# Binder variants against 3-dehydroquinate dehydratase

The target is a bacterial 3-dehydroquinate dehydratase.

Target sequence: MKISILNGPNLNMLGRREPEIYGTVTLQEIEAMCREHAMSSGCSVSFHQSNFEGEIVGWIQEAREIASGIILNPAGFTSTSIAILDALKTFPRTIVEVHLANIHRREAFRHFSYVSLAATGVICGLGPYGYLSALDFIRRQESVDGSEGKR

Starting binder sequence: SPNAEQVQFTLDDQGEPILIILKRSGKSLDEIKEEAIGLLLTLFKAMGDQERFEEAKRQVEETIRELKQ

The two are predicted to dock like this:
């Protein structure tokens, strides 16, 4: 089982900005946590970040062919990207939207998520552990749907 | 509302908010409850904090109870 983890703009700056909101953890540390957790669960991950909407769209399209699920932290694209939403609608399996902080405590224009219209679930406010919870959620959802051939 | 297309859990964890939103996709409220508890178990098992898990679980159960009314 392969899970695609995609990260939106500015997340490469984690640990250097707004530590009161995002903490001091880096995206590289989040990647390491995700890979370790997935490996312990018999899963593999791909992990990408971009400041460019088109790269994220391309990775979502690629995920249709190679991934059992998508974890997306859309960051600044949360409330703006119909292009990402439309790409996600082509993905036929589990999608989990994650945010490090609770977006509903921020500016009102961040309260609406286009991504959430396609997502199976949204997890906010768990910090880096939101990614781990999303990994376990996808593993459970896709294992139940796929039955390991025991039926 | 017991027929909502999605269920939102707004949980208080020692003054820090946790938000979980799950689409029902034909699932019962009890199935959604178990999914939310599973997400919380991943979080709080990694921290080794059973007491915080039980409190978050109580809040999930209360949310579901209110939706069934």
């Amino acid at each position: 089982m392969k899970i695609s983890i995609l990260n939106g703009p500015n997340l490469n700056m984690l640990g250097r900005r707004e530590p009161e909101i995002y903490g001091t953890v880096t995206l590289q540390e989040i990647e390491a946590m995700c890979r370790e957790h997935a490996m312990s669960s018999g899963c593999s991950v791909s992990f990408h970040q971009s400041n460019f909407e088109g790269e994220i769209v391309g990775w979502i399209q690629e995920a249709r062919e190679i991934a059992s699920g998508i974890i997306l932290n859309p960051a600044g694209f949360t409330s703006t990207s119909i292009a990402i939403l439309d790409a996600l609608k082509t993905f036929p399996r589990t999608i989990v939207e994650v945010h490090l902080a609770n977006i509903h405590r921020r500016e009102a224009f961040r309260h609406f998520s286009y991504v959430s219209l396609a997502a199976t679930g949204v997890i906010c406010g768990l910090g880096p552990y939101g990614y781990l919870s999303a990994l376990d959620f996808i593993r459970r959802q896709e294992s139940v749907d796929g039955s390991e051939g025991k039926r | 509302s017991p027929n909502a297309e999605q269920v939102q859990f707004t949980l208080d964890d020692q003054g820090e908010p946790i938000l979980i939103i799950l689409k029902r996709s034909g699932k019962s409220l009890d199935e959604i409850k178990e999914e939310a508890i599973g997400l919380l178990l991943t979080l709080f098992k990694a921290m080794g904090d059973q007491e915080r898990f039980e409190e978050a679980k109580r809040q999930v159960e209360e949310t579901i109870r209110e939706l069934k009314q």

All structures here, and every gain, loss or lack of change, are computed rather than measured.

## Trial 1: I20F

I20F is predicted to weaken binding greatly. In the binder's second strand, I20 only grazes target V122. The variant cannot be placed reliably on the target, so contacts offer no explanation, though the rigid ring may be too bulky here. The starting sequence remains the working design.

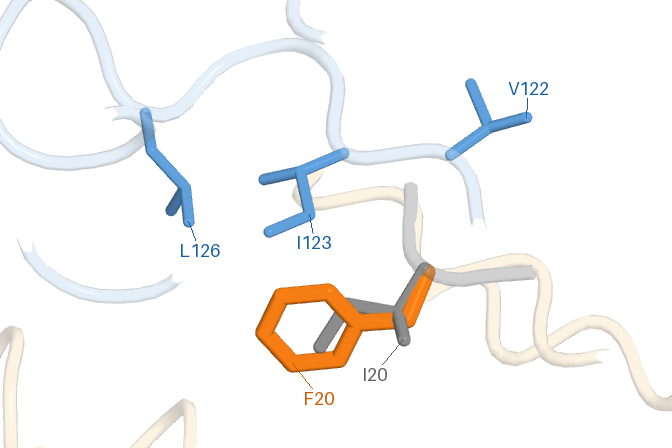
I20F near target V122, I123 and L126, with the old side chain gray, the new one orange and target residues blue. The close-ups each come from a single predicted structure, whose polar contacts are dashed; only those that persist from model to model count as bonds in the text.

## Trial 2: K23A

K23A brings a large predicted loss. On the same binder strand, K23 hydrogen-bonds to the backbone of target L117 and A119, rests against A119 and T120, and pairs its own backbone with T120. The alanine variant has no dependable modelled position, perhaps because a methyl group covers too little of this target loop. Lysine stays.

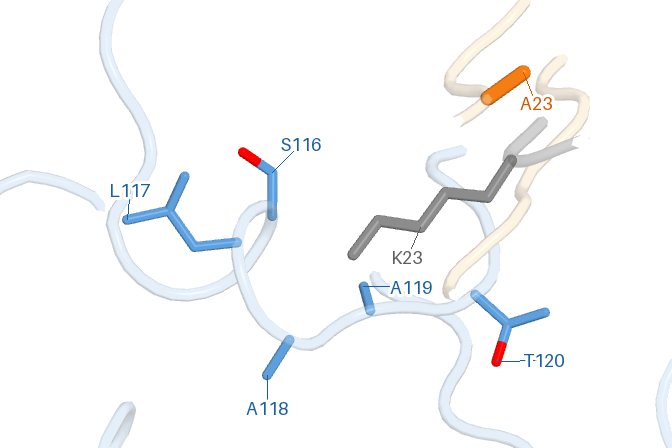
K23A, laid onto the earlier design's pose, beside target S116 through T120.

## Trial 3: K23Y

With K23Y, the binder is predicted to bind far more weakly. Tyrosine restores the bulk that alanine lacks, yet again no reliable complex emerges. Its stiff ring may fit poorly where flexible lysine lies along target A119 and T120. The change is dropped.

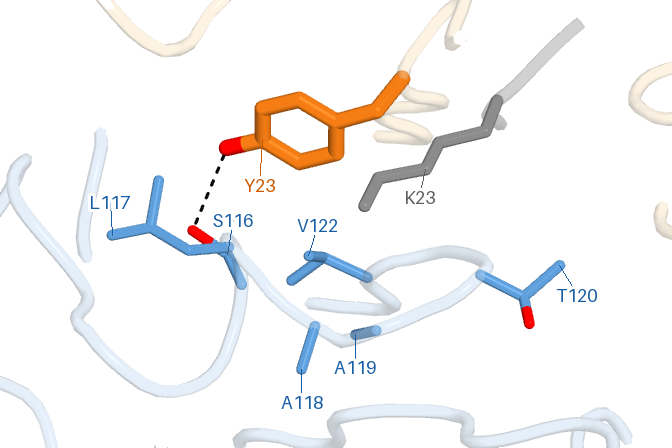
K23Y beside target S116 through T120 and V122.

## Trial 4: L19I and L39I

Together, L19I and L39I are predicted to strengthen binding greatly. On the binder strand, residue 19 keeps its backbone hydrogen bond and packing with target C124 but leaves H104. In the binder's first helix, residue 39 still meets target I123, S133 and F137, with a backbone hydrogen bond to S133.

These similar contacts do not explain the gain. Isoleucine branches closer to the backbone than leucine, which generally suits strands and could also refine the helix's fit, but neither change can be credited alone. Both enter the working design.

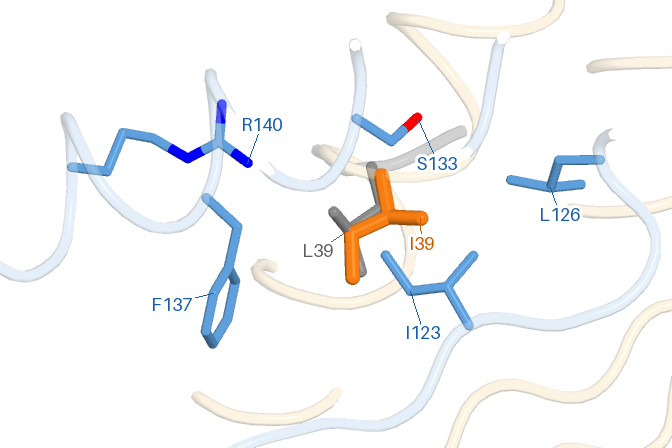
L39I among target I123, L126, S133, F137 and R140.

## Trial 5: G38Y

G38Y produces a large predicted loss. In the binder helix, G38 scarcely reaches target R140, whereas tyrosine presses against D136 and R140. Binder T42 gains a hydrogen bond to target S133, but binder K23 loses its contacts with target A119, and binder I39 stops packing against S133. The ring may shift the binder, buying local contact at the expense of the wider fit. Glycine is retained.

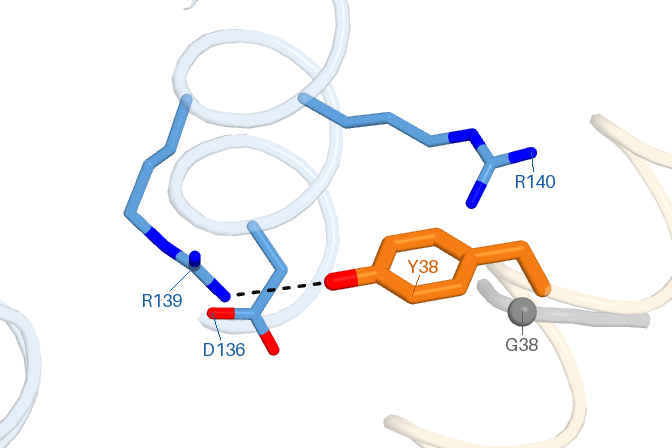
G38Y beside target D136, R139 and R140.

## Trial 6: I19F and I39L

Combining I19F with I39L is predicted to weaken binding sharply. Binder F19 reaches target H104 while holding on to C124, and binder L39 keeps target S133 and F137 but loses I123. Either change could be responsible, although touching H104 is evidently no guarantee of a better prediction. The working design keeps both isoleucines.

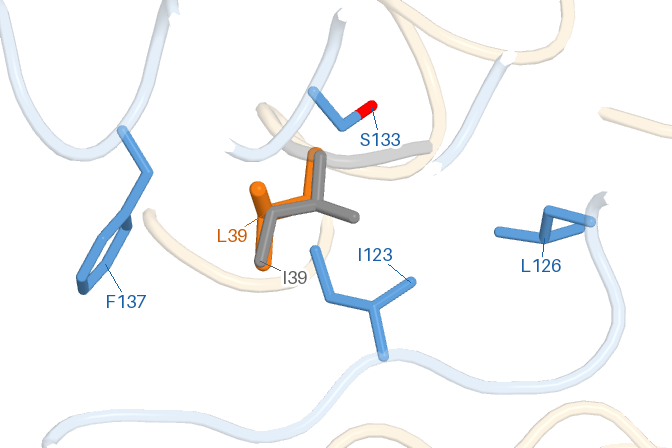
I39L among target I123, L126, S133 and F137.

## Trial 7: I21T

I21T leaves predicted binding about the same. This binder strand position keeps its backbone hydrogen bond and packing with target V122, while binder M47 loses contact with target Y129. Threonine branches like isoleucine, which may preserve the strand's shape despite the added polarity. The change is not carried forward.

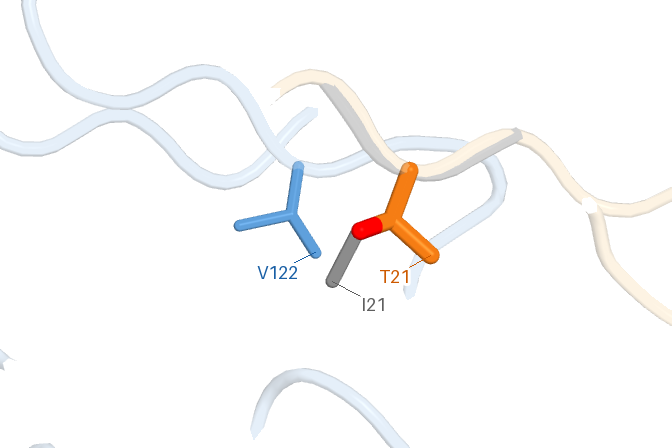
I21T beside target V122.

## Trial 8: I20M and E35N

The pair I20M and E35N gives a large predicted loss. Binder M20, like isoleucine, only brushes target V122. In the binder helix, N35 preserves the packing against target F137 and the hydrogen bond to Q141, but binder loop residue K27 loses its own bond to Q141. That lost bond, the removed negative charge or methionine's weaker preference for strands could each contribute. Neither change is kept.

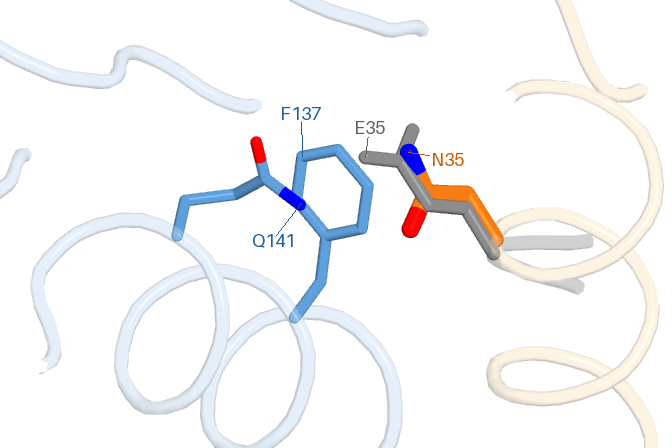
E35N beside target F137 and Q141.

## Trial 9: I20W and A46M

A variant carrying I20W and A46M is predicted to bind much more weakly. Beforehand, binder I20 lightly touches target V122, and binder helix residue A46 sits against target Y129. Afterward, the binder's placement is too uncertain to read contacts from. The resemblance to I20F casts suspicion on tryptophan, but methionine may share the blame. Both are discarded.

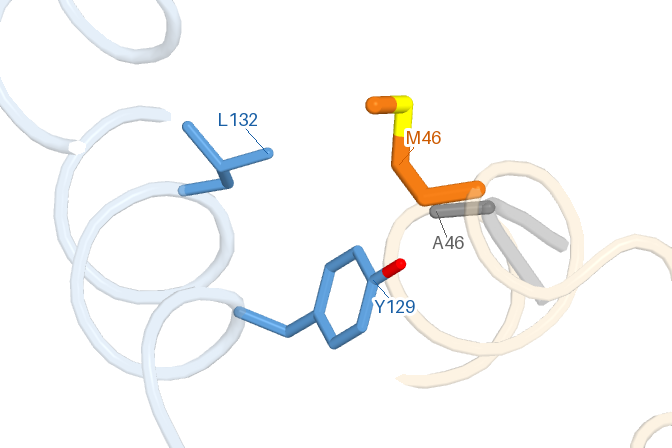
A46M beside target Y129 and L132.

## Trial 10: P17W

P17W is predicted to weaken binding. In the working design's strand, P17 makes only glancing contact with target C124 and G125. Tryptophan adds an equally faint touch on target N102, so it may sacrifice proline's backbone rigidity for little useful packing. Proline stays.

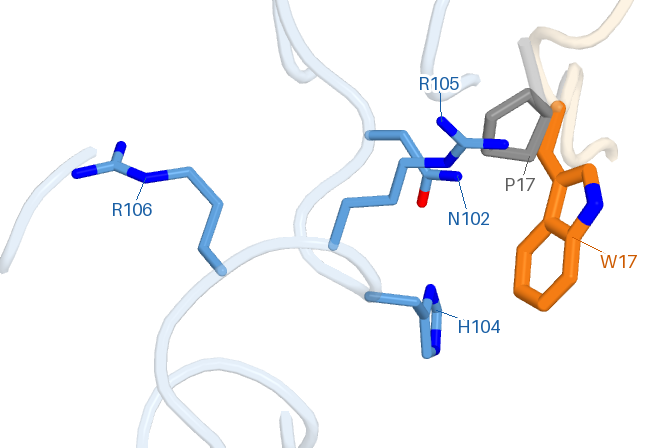
P17W near target N102, H104, R105 and R106.

## Trial 11: I21R and L22V

I21R with L22V leads to a steep predicted loss. Binder I21 pairs with target V122, and its strand neighbour L22 leans on target F137. The variant yields no trustworthy arrangement. A long, charged arginine may suit the nonpolar V122 poorly, or valine may fall short of F137, but this trial cannot separate the two. The working design is unchanged.

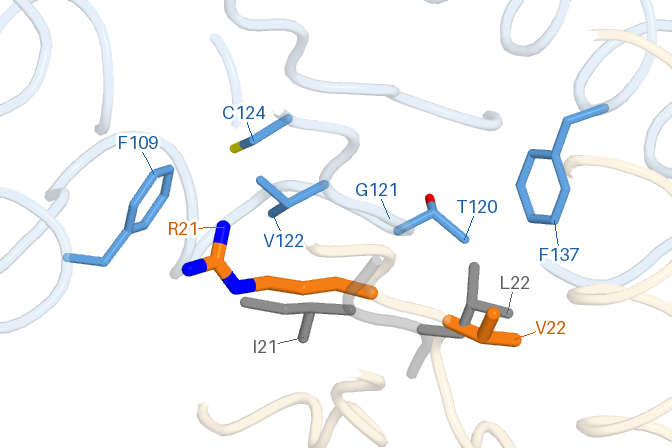
I21R and L22V, laid onto the earlier design's pose, near target F109, V122, C124 and F137.

## Trial 12: L43F

With L43F, the binder is predicted to bind more tightly. This binder helix position contacts target L126 and Y129 both before and after. An aromatic ring is a plausible match for that nonpolar surface, although the unchanged partners leave the cause open. F43 joins the working design.

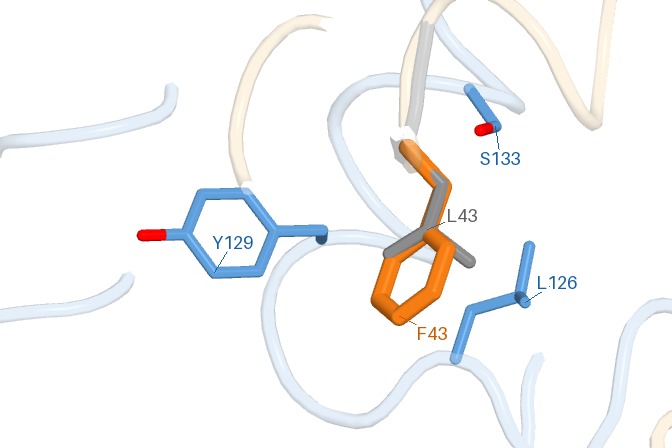
L43F beside target L126, Y129 and S133.

## Trial 13: F43A

F43A yields a predicted gain. Binder A43 keeps target L126 and gives up Y129, while neighbouring binder F44 now also packs against L126. The smaller side chain may let the helix settle so that F44 can reach. Since both phenylalanine and alanine outperform leucine, size alone cannot explain this position, and the two may help in different ways. A43 is carried forward.

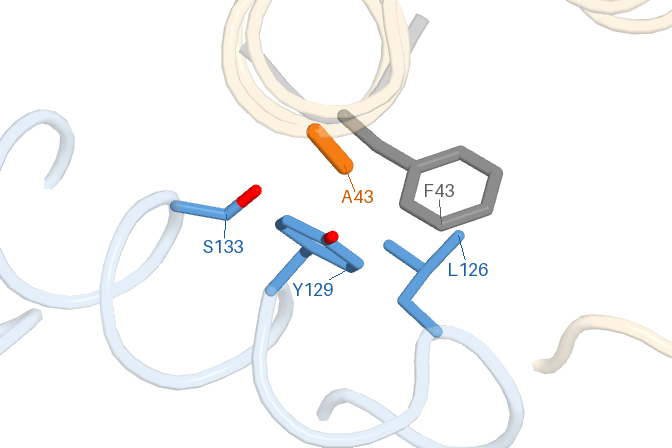
F43A beside target L126, Y129 and S133.

## Trial 14: K27Q and I39M

K27Q and I39M together make little difference to predicted binding. Binder loop residue 27 loses its hydrogen bond to target Q141, while binder M39 retains isoleucine's contacts with target I123, S133 and F137. Elsewhere, binder K23 gains a hydrogen bond to the backbone of target S116, and binder E35 forms a salt bridge with target R140. Gains and losses may cancel, so neither change is necessarily neutral alone. Neither is adopted.

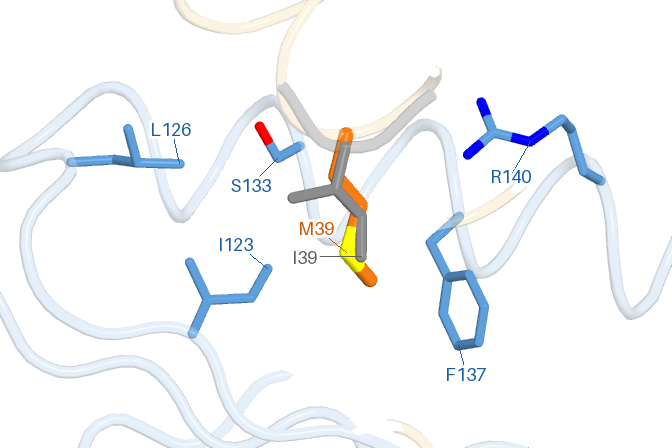
I39M among target I123, L126, S133, F137 and R140.

## Trial 15: E35D and A46H

After E35D and A46H, predicted binding is essentially unchanged. In the binder helix, the shorter D35 keeps the negative charge, the packing against target F137 and the hydrogen bond to Q141. Binder H46 still meets target Y129 and also reaches L132, without a net benefit for the pair. The working design retains E35 and A46.

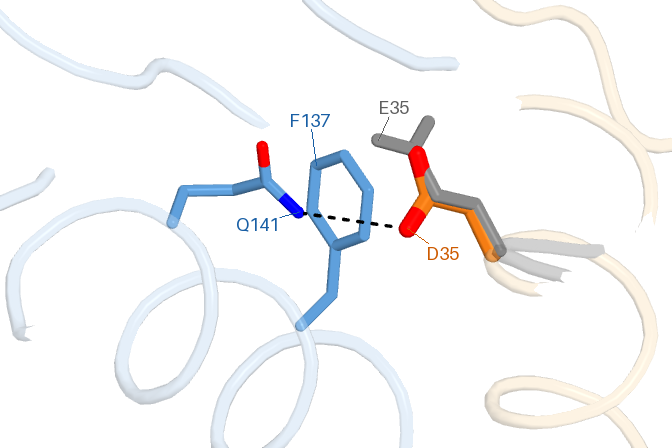
E35D beside target F137 and Q141.

## Trial 16: K23L

K23L is predicted to leave binding about level. Binder L23 loses lysine's hydrogen bonds to target L117 and A119 but keeps the packing and backbone pairing with T120. The lost bonds therefore seem dispensable here. Alongside K23A and K23Y, this suggests a need for a sizeable, nonaromatic side chain, though those variants come from an earlier working design. Lysine remains.

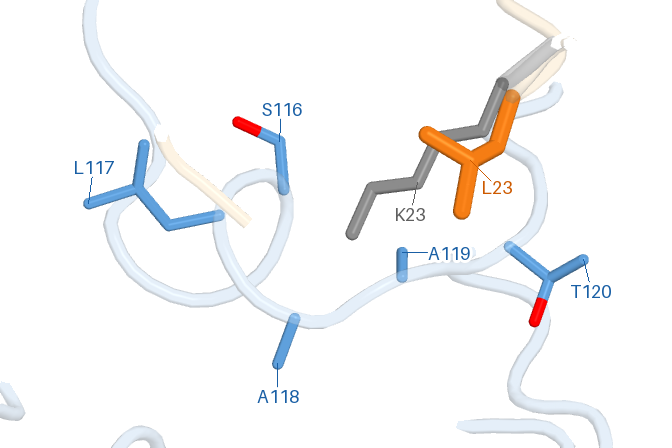
K23L beside target S116 through T120.

## The resulting design

The best design overall comes from trial 13: SPNAEQVQFTLDDQGEPIIIILKRSGKSLDEIKEEAIGILLTAFKAMGDQERFEEAKRQVEETIRELKQ

It differs from the start by L19I, L39I and L43A, and is predicted to bind far more tightly, with a confidently modelled interface.

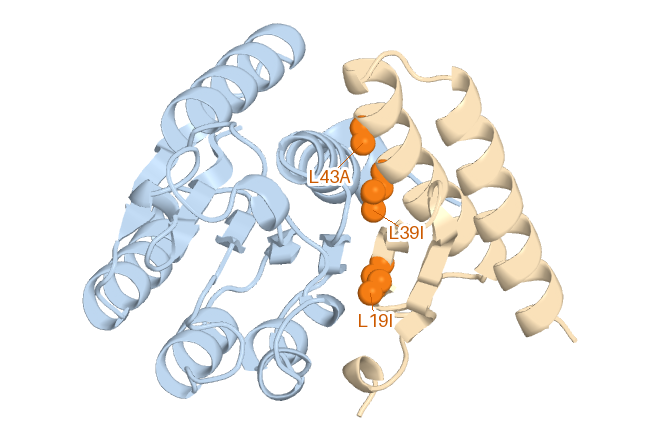
The whole final complex, with the target pale blue, the binder pale orange and the side chains changed by L19I, L39I and L43A as orange spheres.

## What this target wants from a binder

The predictions favor a binder strand whose residues 19, 21 and 23 form backbone hydrogen bonds with target C124, V122 and T120, respectively. On that strand, they support isoleucine at 19 (in combination with I39), isoleucine or threonine at 21, and lysine or leucine at 23. Nonpolar binder residues I18 and L22 cover target L126 and F137.

The binder helix supplies the other main surface, setting I39 against target I123, S133 and F137, and T42 against target L132, S133 and D136. At binder position 43, alanine fares best of the residues tried, with F44 joining it on target L126. Binder E35 and K27 hydrogen-bond to target Q141, and aspartate at 35 is tolerated alongside histidine at 46.

The predictions disfavor tryptophan at binder position 17, phenylalanine at 20, alanine or tyrosine at 23, and tyrosine at 38. They also disfavor the pairs I19F/I39L, I20M/E35N, I20W/A46M and I21R/L22V. Binder P17, I20 and G38 make little contact with the target, yet every variant that replaces one is predicted to bind more weakly, so sparse contact should not be read as room for a larger side chain.